# Mutating a nanobody against a molybdopterin converting factor subunit

This nanobody covers a largely hydrophobic patch of strands and loops on the small subunit of molybdopterin converting factor from Dinghuibacter. All structures and binding outcomes here are predictions, with no experiment behind them.

Target sequence: MTVLVFGQIAELCGSPTLTAEAPDTDTLDTVLKSRYPGLAGLTYVIAVDQKTVRANTPLHSSSVVALLPPFSGG

Starting nanobody: QVQLVESGGGSVQAGGSLRLSCAASGNTSSIQLMGWFRQGPGKEREGVASIILAVGVTYYTDSVKGRFTISQDNAKNTIYLQMNSLKPEDTAMYFCAGALEVTSGHLSVEEYNYWGRGTQVTVSS

Predicted starting complex, target first:
Amino acid sequence: MTVLVFGQIAELCGSPTLTAEAPDTDTLDTVLKSRYPGLAGLTYVIAVDQKTVRANTPLHSSSVVALLPPFSGG
Amino acid sequence: QVQLVESGGGSVQAGGSLRLSCAASGNTSSIQLMGWFRQGPGKEREGVASIILAVGVTYYTDSVKGRFTISQDNAKNTIYLQMNSLKPEDTAMYFCAGALEVTSGHLSVEEYNYWGRGTQVTVSS
């Protein structure tokens, strides 16, 4: 699946998009941190299908996934 | 260059509804985040709602949650603000804004690069 990345995450990865396969968001996070070790030093949230998620969330081939900066309120 | 043009403002009574539109033109592919801001009489411009265009994630200021909905039509490079259950305190000039980057300041004025001229919304009791 395609994972959209923004801000410092995109700079670290060298691309606005990443390609990865995972059955859920916990596995995805592990795969991406293995591929891009610098991600472990960044704060971000995962969004799936237009919603930020905090718990492990199943992923499908049709899922729209993004790594976003956390909302600071301003 | 990006140009933003708001429409749909007007006068309504409290409890009424309005739908604002913002059409983007120019190099719109560079815009990652769009939002609505407002400035009431004697107040500073404040963020109302924003949307990350590529993924559809939305943010709202607390005072409008449950009443306002931001949405997009990517085919027309347009965002909307559906405003329901309007209150006199919603009276303001409403501005469309666009940002080149997504940061933690999703509703912060300083994070937005392009601005429309605004459309007036007046809610009378």

Numbering is sequential along each chain and follows no antibody scheme. Initially, the binder's CDR1 meets target F6, CDR2 lies across L4, F6, Q50, L68 and F71, and CDR3 reaches F6 and the tail from P69 onward. Every mutation is in the binder, and each candidate is made from and compared with the current lead, which begins as the starting nanobody.

## A54Y

Problem: Is A54Y predicted to be beneficial, detrimental or neutral?

Solution: Detrimental. A54 in CDR2 only grazes target L4 and F6, and with tyrosine no reliable complex emerges. The ring may need more room than this spot offers.

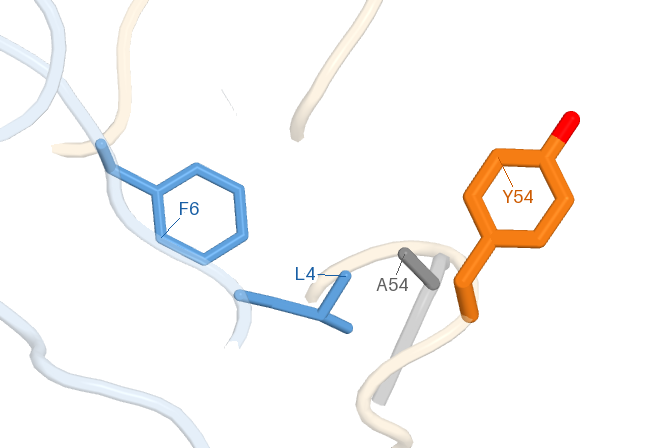
A54Y beside target L4 and F6, with the old side chain gray, the new one orange and target residues blue. The close-ups each come from a single predicted structure, whose polar contacts are dashed; the discussion ignores those that don't recur across predictions.

## Q32W

Problem: Which direction does predicted binding move with Q32W?

Solution: Sharply downward. Q32 in CDR1 rests against target F6. Tryptophan could in principle stack there, but the binding mode becomes uncertain, perhaps because the rigid ring fits less readily than flexible glutamine.

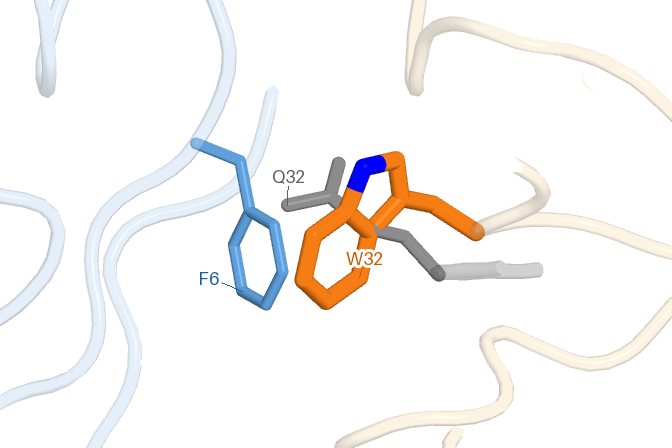
Q32W beside target F6.

## I52R/V55A/S108P

Problem: Is I52R/V55A/S108P a stronger predicted binder than the current lead?

Solution: No, much weaker. Binder I52 contacts target F6 and L68, V55 contacts L4, and S108 hydrogen-bonds to the G74 backbone. The candidate has no dependable pose. Charge on a hydrophobic patch, reduced packing or the lost hydroxyl could each contribute.

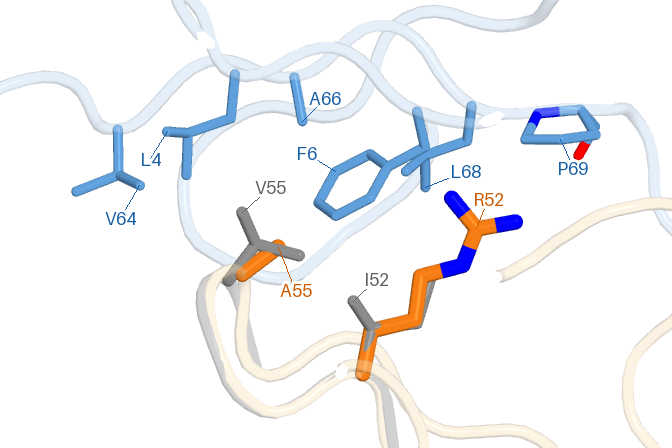
V55A and I52R laid onto the lead's pose, near target L4, F6 and L68.

## V55T/G56T/G105Y

Problem: Could you say whether V55T/G56T/G105Y is predicted to favour binding?

Solution: No, it is strongly unfavourable. Threonine adds polarity where binder V55 meets target L4, while two glycines that brush target Q50 and S72 gain bulk and lose backbone freedom. The complex cannot be placed confidently, and no single mutation can be blamed.

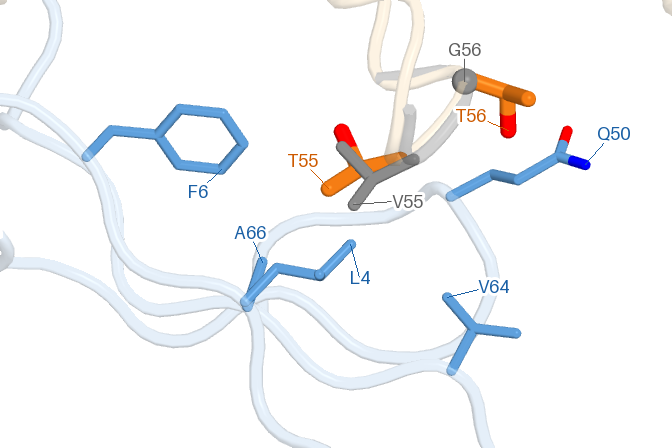
V55T and G56T laid onto the lead's pose, near target L4, F6 and Q50.

## I52F/Y59D/V102L

Problem: Which label fits the prediction for I52F/Y59D/V102L: beneficial, detrimental or neutral?

Solution: Highly detrimental. Binder I52 and V102 both touch target F6, and Y59 lies against F71. No trustworthy pose remains. Reshaping the contacts around F6 may hurt, as may trading an aromatic partner of F71 for a charge.

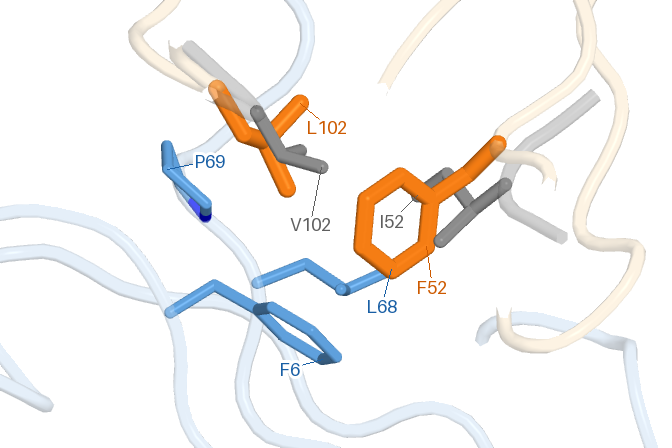
V102L and I52F near target F6, L68 and P69.

## I52V/G56S/E101K

Problem: Which way does modelled binding move with I52V/G56S/E101K?

Solution: Upward, making this the current lead. The smaller V52 keeps contact with target F6 and L68, and S56 settles against Q50, which glycine only skimmed. In CDR3, E101 had no steady partner, whereas K101 just reaches target E11. Closer packing and complementary charge are both plausible, but the credit cannot be divided.

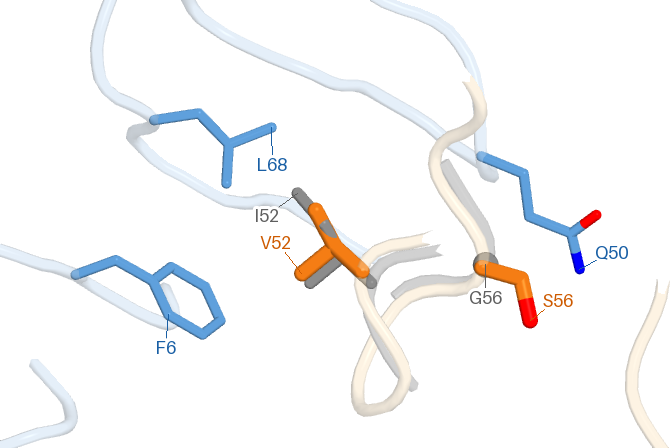
I52V and G56S with target F6, Q50 and L68.

## K101M/T103A/S104K

Problem: Is K101M/T103A/S104K expected to bind more strongly than the current lead?

Solution: No, far more weakly. Binder K101 and T103 lightly touch target E11 and P69, while the S104 backbone hydrogen-bonds with S72. The candidate finds no convincing placement. Lysine might crowd the target's tail, though the lost charge at 101 could also matter.

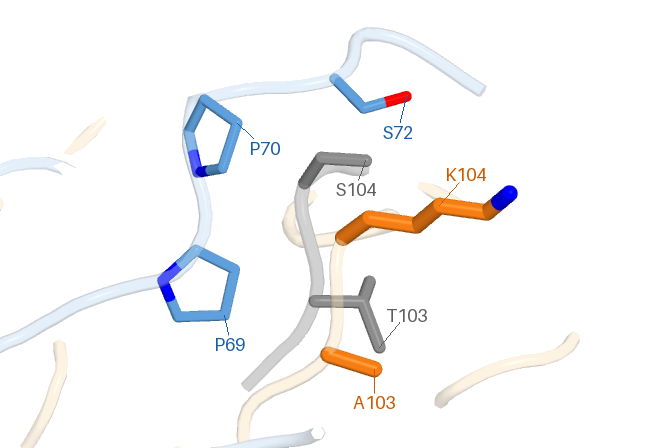
S104K and T103A near target P69, P70 and S72.

## V57S/Y59L/S104T

Problem: Does the prediction make V57S/Y59L/S104T a favourable change?

Solution: No, a very unfavourable one. Binder V57 covers target Q50 and L68, Y59 meets F71, and S104 bonds with S72. The pose becomes unreliable, possibly because serine and leucine cover less hydrophobic surface, or because branched threonine disturbs CDR3.

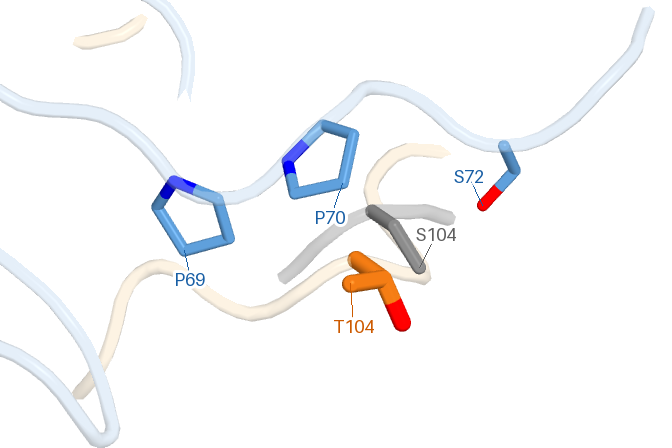
S104T near target P69, P70 and S72.

## V52D/V55I/S104G

Problem: Is the computed effect of V52D/V55I/S104G beneficial, detrimental or neutral?

Solution: Severely detrimental. Binder V52 sits against target F6 and L68, V55 against L4 and A66, and S104 beside S72. No credible complex forms. Burying aspartate is a likely cost, although the larger isoleucine and more flexible glycine are not tested separately.

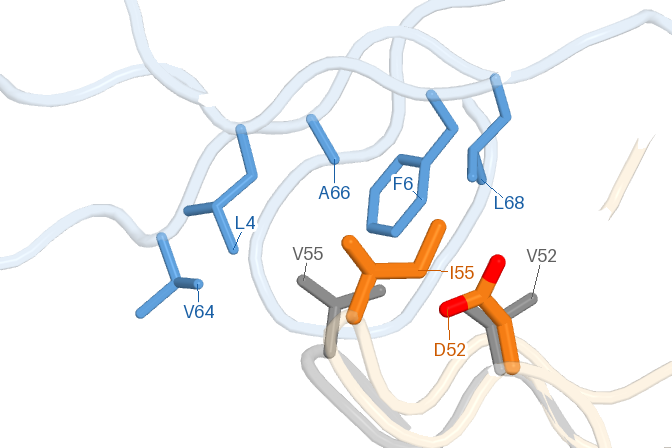
V55I and V52D laid onto the lead's pose, near target L4, F6, A66 and L68.

## Q32H/S104I/G105S

Problem: Where does predicted binding go with Q32H/S104I/G105S?

Solution: Steeply downward. A ring again replaces binder Q32 beside target F6, and two small CDR3 residues next to target S72 grow. The docking is left in doubt, and poor fit at either site could be responsible.

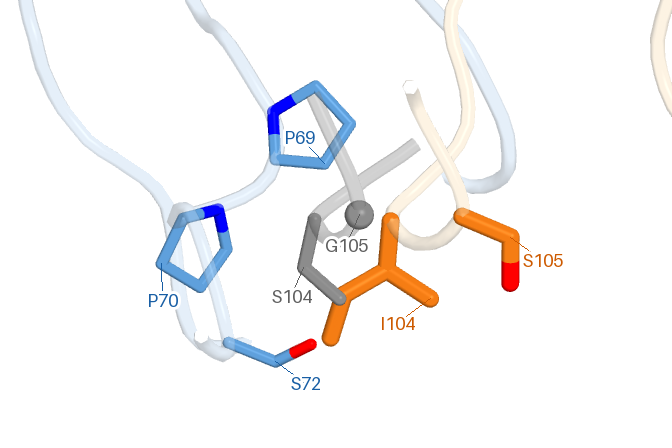
S104I and G105S near target P69, P70 and S72.

## S56T/Y59E/G105M

Problem: Is S56T/Y59E/G105M modelled as a stronger binder than the current lead?

Solution: No, much weaker. Binder S56 contacts target Q50, Y59 contacts F71, and G105 lies just within reach of S72. The candidate lacks a reliable pose. Glutamate seems a poor partner for F71, but added bulk at the other positions may share the blame.

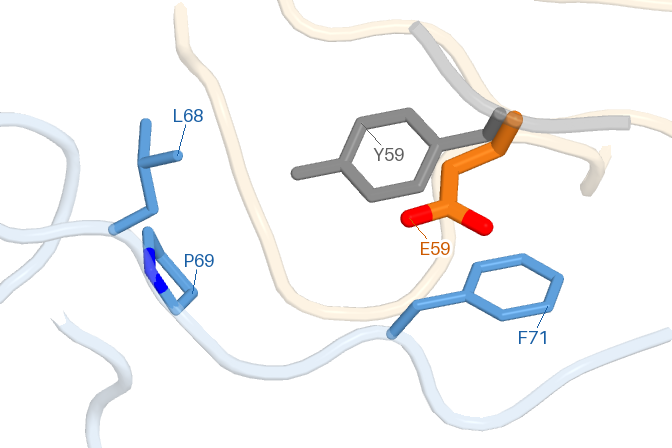
Y59E near target L68, P69 and F71.

## L33A

Problem: Would you expect L33A to be favourable for binding?

Solution: Yes, it is predicted to be favourable and becomes the current lead. Neither leucine nor alanine at this CDR1 position steadily touches the target, and the backbone-to-backbone hydrogen bond between binder S104 and target S72 disappears. The contacts do not explain the gain; the smaller side chain may let neighbouring loops settle differently.

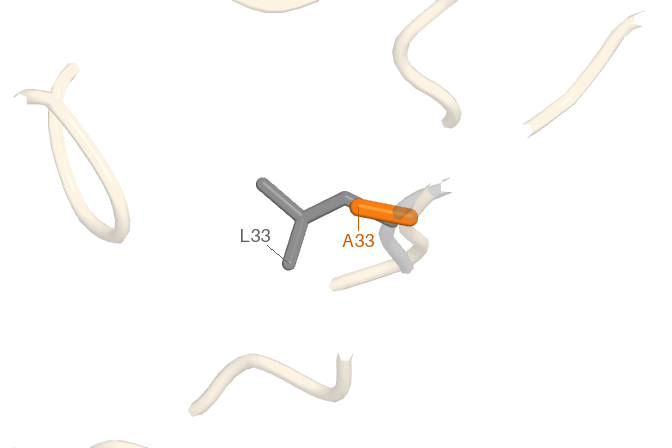
L33A, with no target residue close enough to be drawn.

## H106Y

Problem: How is H106Y labelled in the prediction: beneficial, detrimental or neutral?

Solution: Strongly beneficial, and it becomes the current lead. H106 in CDR3 hydrogen-bonds to the backbone of target P69 and leans on F71. Tyrosine does both and also presses against P69, suggesting that its larger ring better suits this proline and aromatic surface. The gain comes despite the loss of a salt bridge that binder K101 had by now formed with target E11.

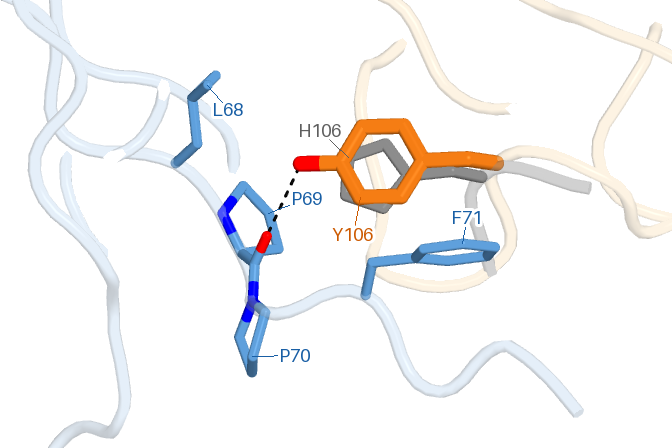
H106Y with target L68, P69, P70 and F71.

## Y106P

Problem: In which direction does Y106P shift computed binding?

Solution: Far downward. Proline still touches target F71 but loses both the hydrogen bond and the packing with P69, probably because it has neither a donor nor tyrosine's reach. Binder S104 regains backbone hydrogen bonds with target S72, which do not compensate.

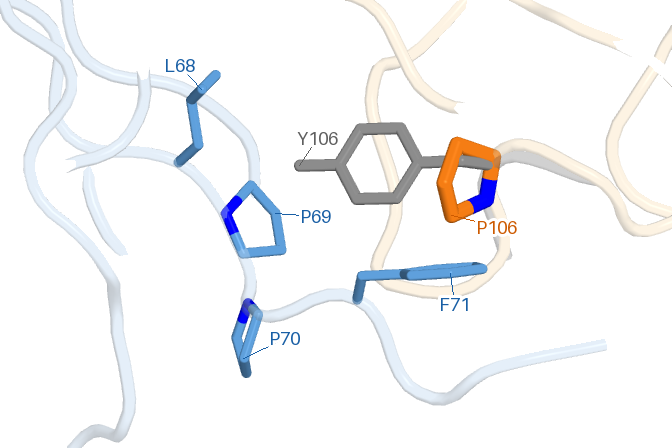
Y106P with target L68, P69, P70 and F71.

## V102A/T103N/S104K

Problem: Is V102A/T103N/S104K predicted to outbind the current lead?

Solution: No, it is far weaker. Binder V102 contacts target F6 and P69, while T103 and S104 now only skim the tail. No well-defined complex results. Alanine may leave a hydrophobic gap, or the larger neighbours may distort CDR3.

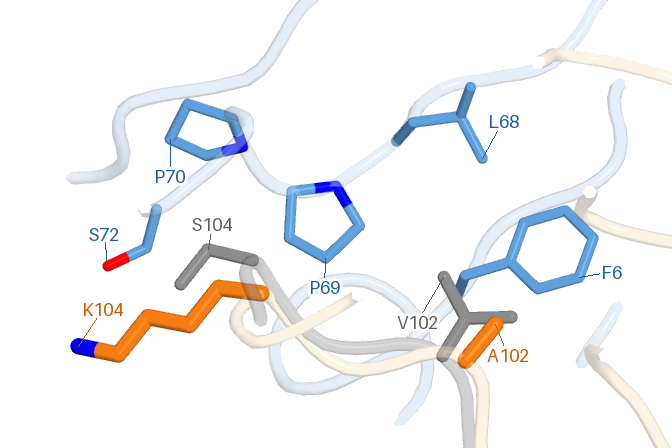
S104K and V102A near target F6, P69, P70 and S72.

## V55N

Problem: Could you say whether V55N is a favourable change for predicted binding?

Solution: No, it is highly unfavourable. Binder V55 nestles against target L4 and A66, and asparagine alone is enough to make the pose uncertain. These nonpolar side chains offer an amide no hydrogen bonds. Since candidates containing A55, T55 or I55 also fare badly, shape may matter alongside hydrophobicity.

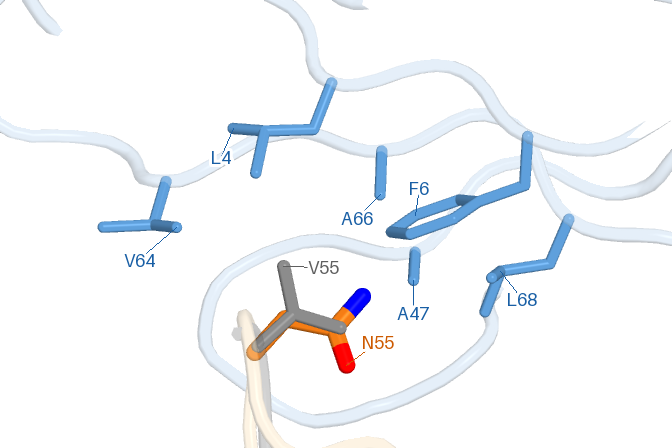
V55N laid onto the lead's pose, near target L4, F6, A66 and L68.

## V52Y/V55P/Y59L

Problem: Is V52Y/V55P/Y59L expected to be beneficial, detrimental or neutral?

Solution: Heavily detrimental in the prediction. These CDR2 residues cover target F6 and L68, L4 and A66, and F71, respectively. The candidate has no secure placement. Tyrosine may overfill its site, proline may bend the loop, and leucine gives up an aromatic contact.

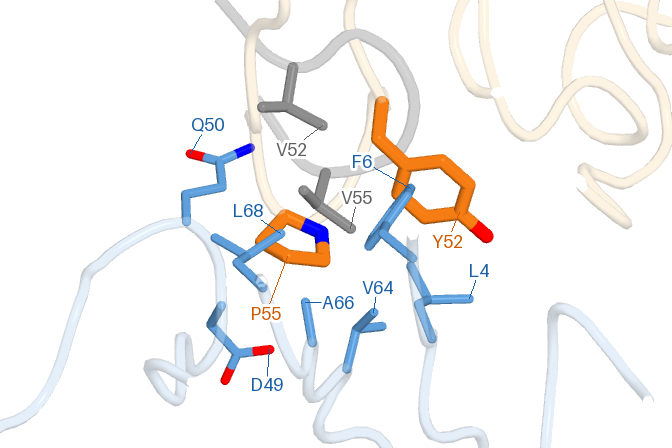
V55P and V52Y near target L4, F6, A66 and L68.

## V102I

Problem: Which direction does modelled binding take with V102I?

Solution: Nowhere; it stays about flat, and the lead is unchanged. Isoleucine keeps valine's contacts with target F6 and P69, while binder V52 loses its hold on F6. The extra carbon appears to be tolerated without adding a net benefit.

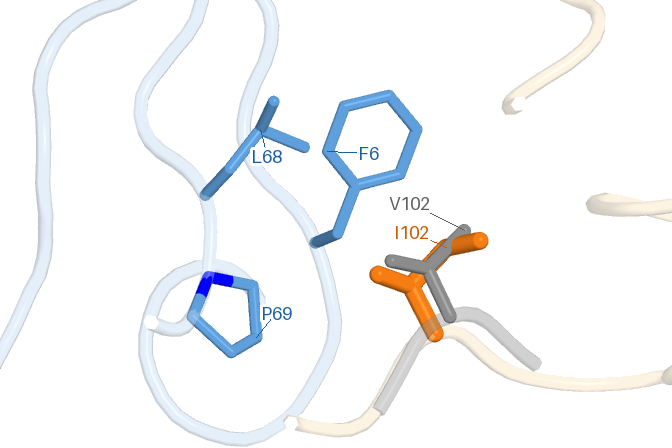
V102I with target F6, L68 and P69.

## Q32Y/V57D/T103Y

Problem: Is Q32Y/V57D/T103Y a stronger predicted binder than the current lead?

Solution: No, much weaker. Binder Q32 and T103 only graze target F6 and P69, whereas V57 lies firmly against Q50 and L68. No reliable pose survives. A charge beside L68 is a plausible cause, as is crowding by either tyrosine.

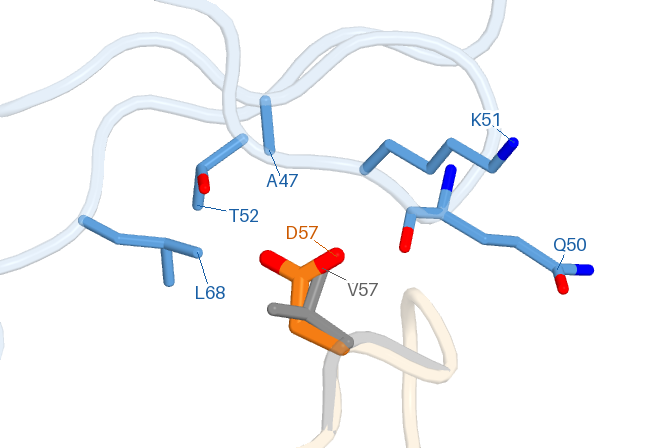
V57D laid onto the lead's pose, near target Q50, K51 and L68.

## What this target wants

The best design carries L33A/I52V/G56S/E101K/H106Y. It is predicted to bind far better than the start, with a confidently modelled interface.

Final nanobody: QVQLVESGGGSVQAGGSLRLSCAASGNTSSIQAMGWFRQGPGKEREGVASIVLAVSVTYYTDSVKGRFTISQDNAKNTIYLQMNSLKPEDTAMYFCAGALKVTSGYLSVEEYNYWGRGTQVTVSS

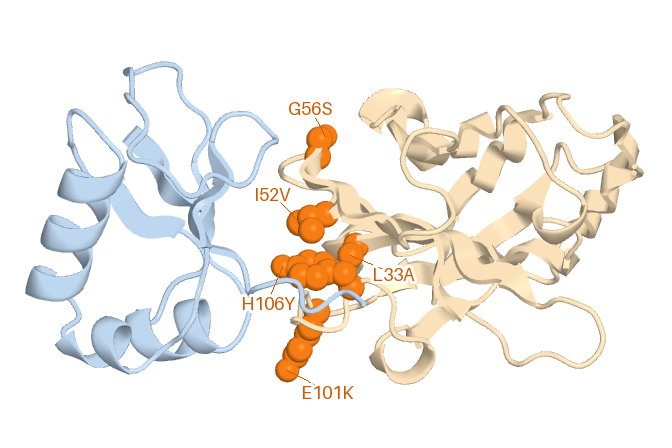
The whole final complex, with the target pale blue, the binder pale orange and side chains that differ from the start as orange spheres.

The predictions favour compact hydrophobic side chains over the target's strands and F6: binder V52 against F6 and L68, V55 against L4 and A66, and V57 against L68 and Q50, with the small S56 also meeting Q50. Valine or isoleucine at binder position 102 bridges F6 and P69.

Around target F71, they favour binder Y59, L107 and Y106. The clearest single gain is Y106, whose aromatic side chain covers P69 and F71 while keeping a hydrogen bond to the P69 backbone. Alanine at binder position 33 helps without direct contact, and the design improves even as its bonds to target S72 and E11 fade.

The predictions argue against W32, Y54, N55 and P106 in the binder, each tested alone. They also disfavour candidates with charges at 52, 57 or 59, rings at 52, or larger residues at 104 and 105, though that evidence comes only from combined mutations.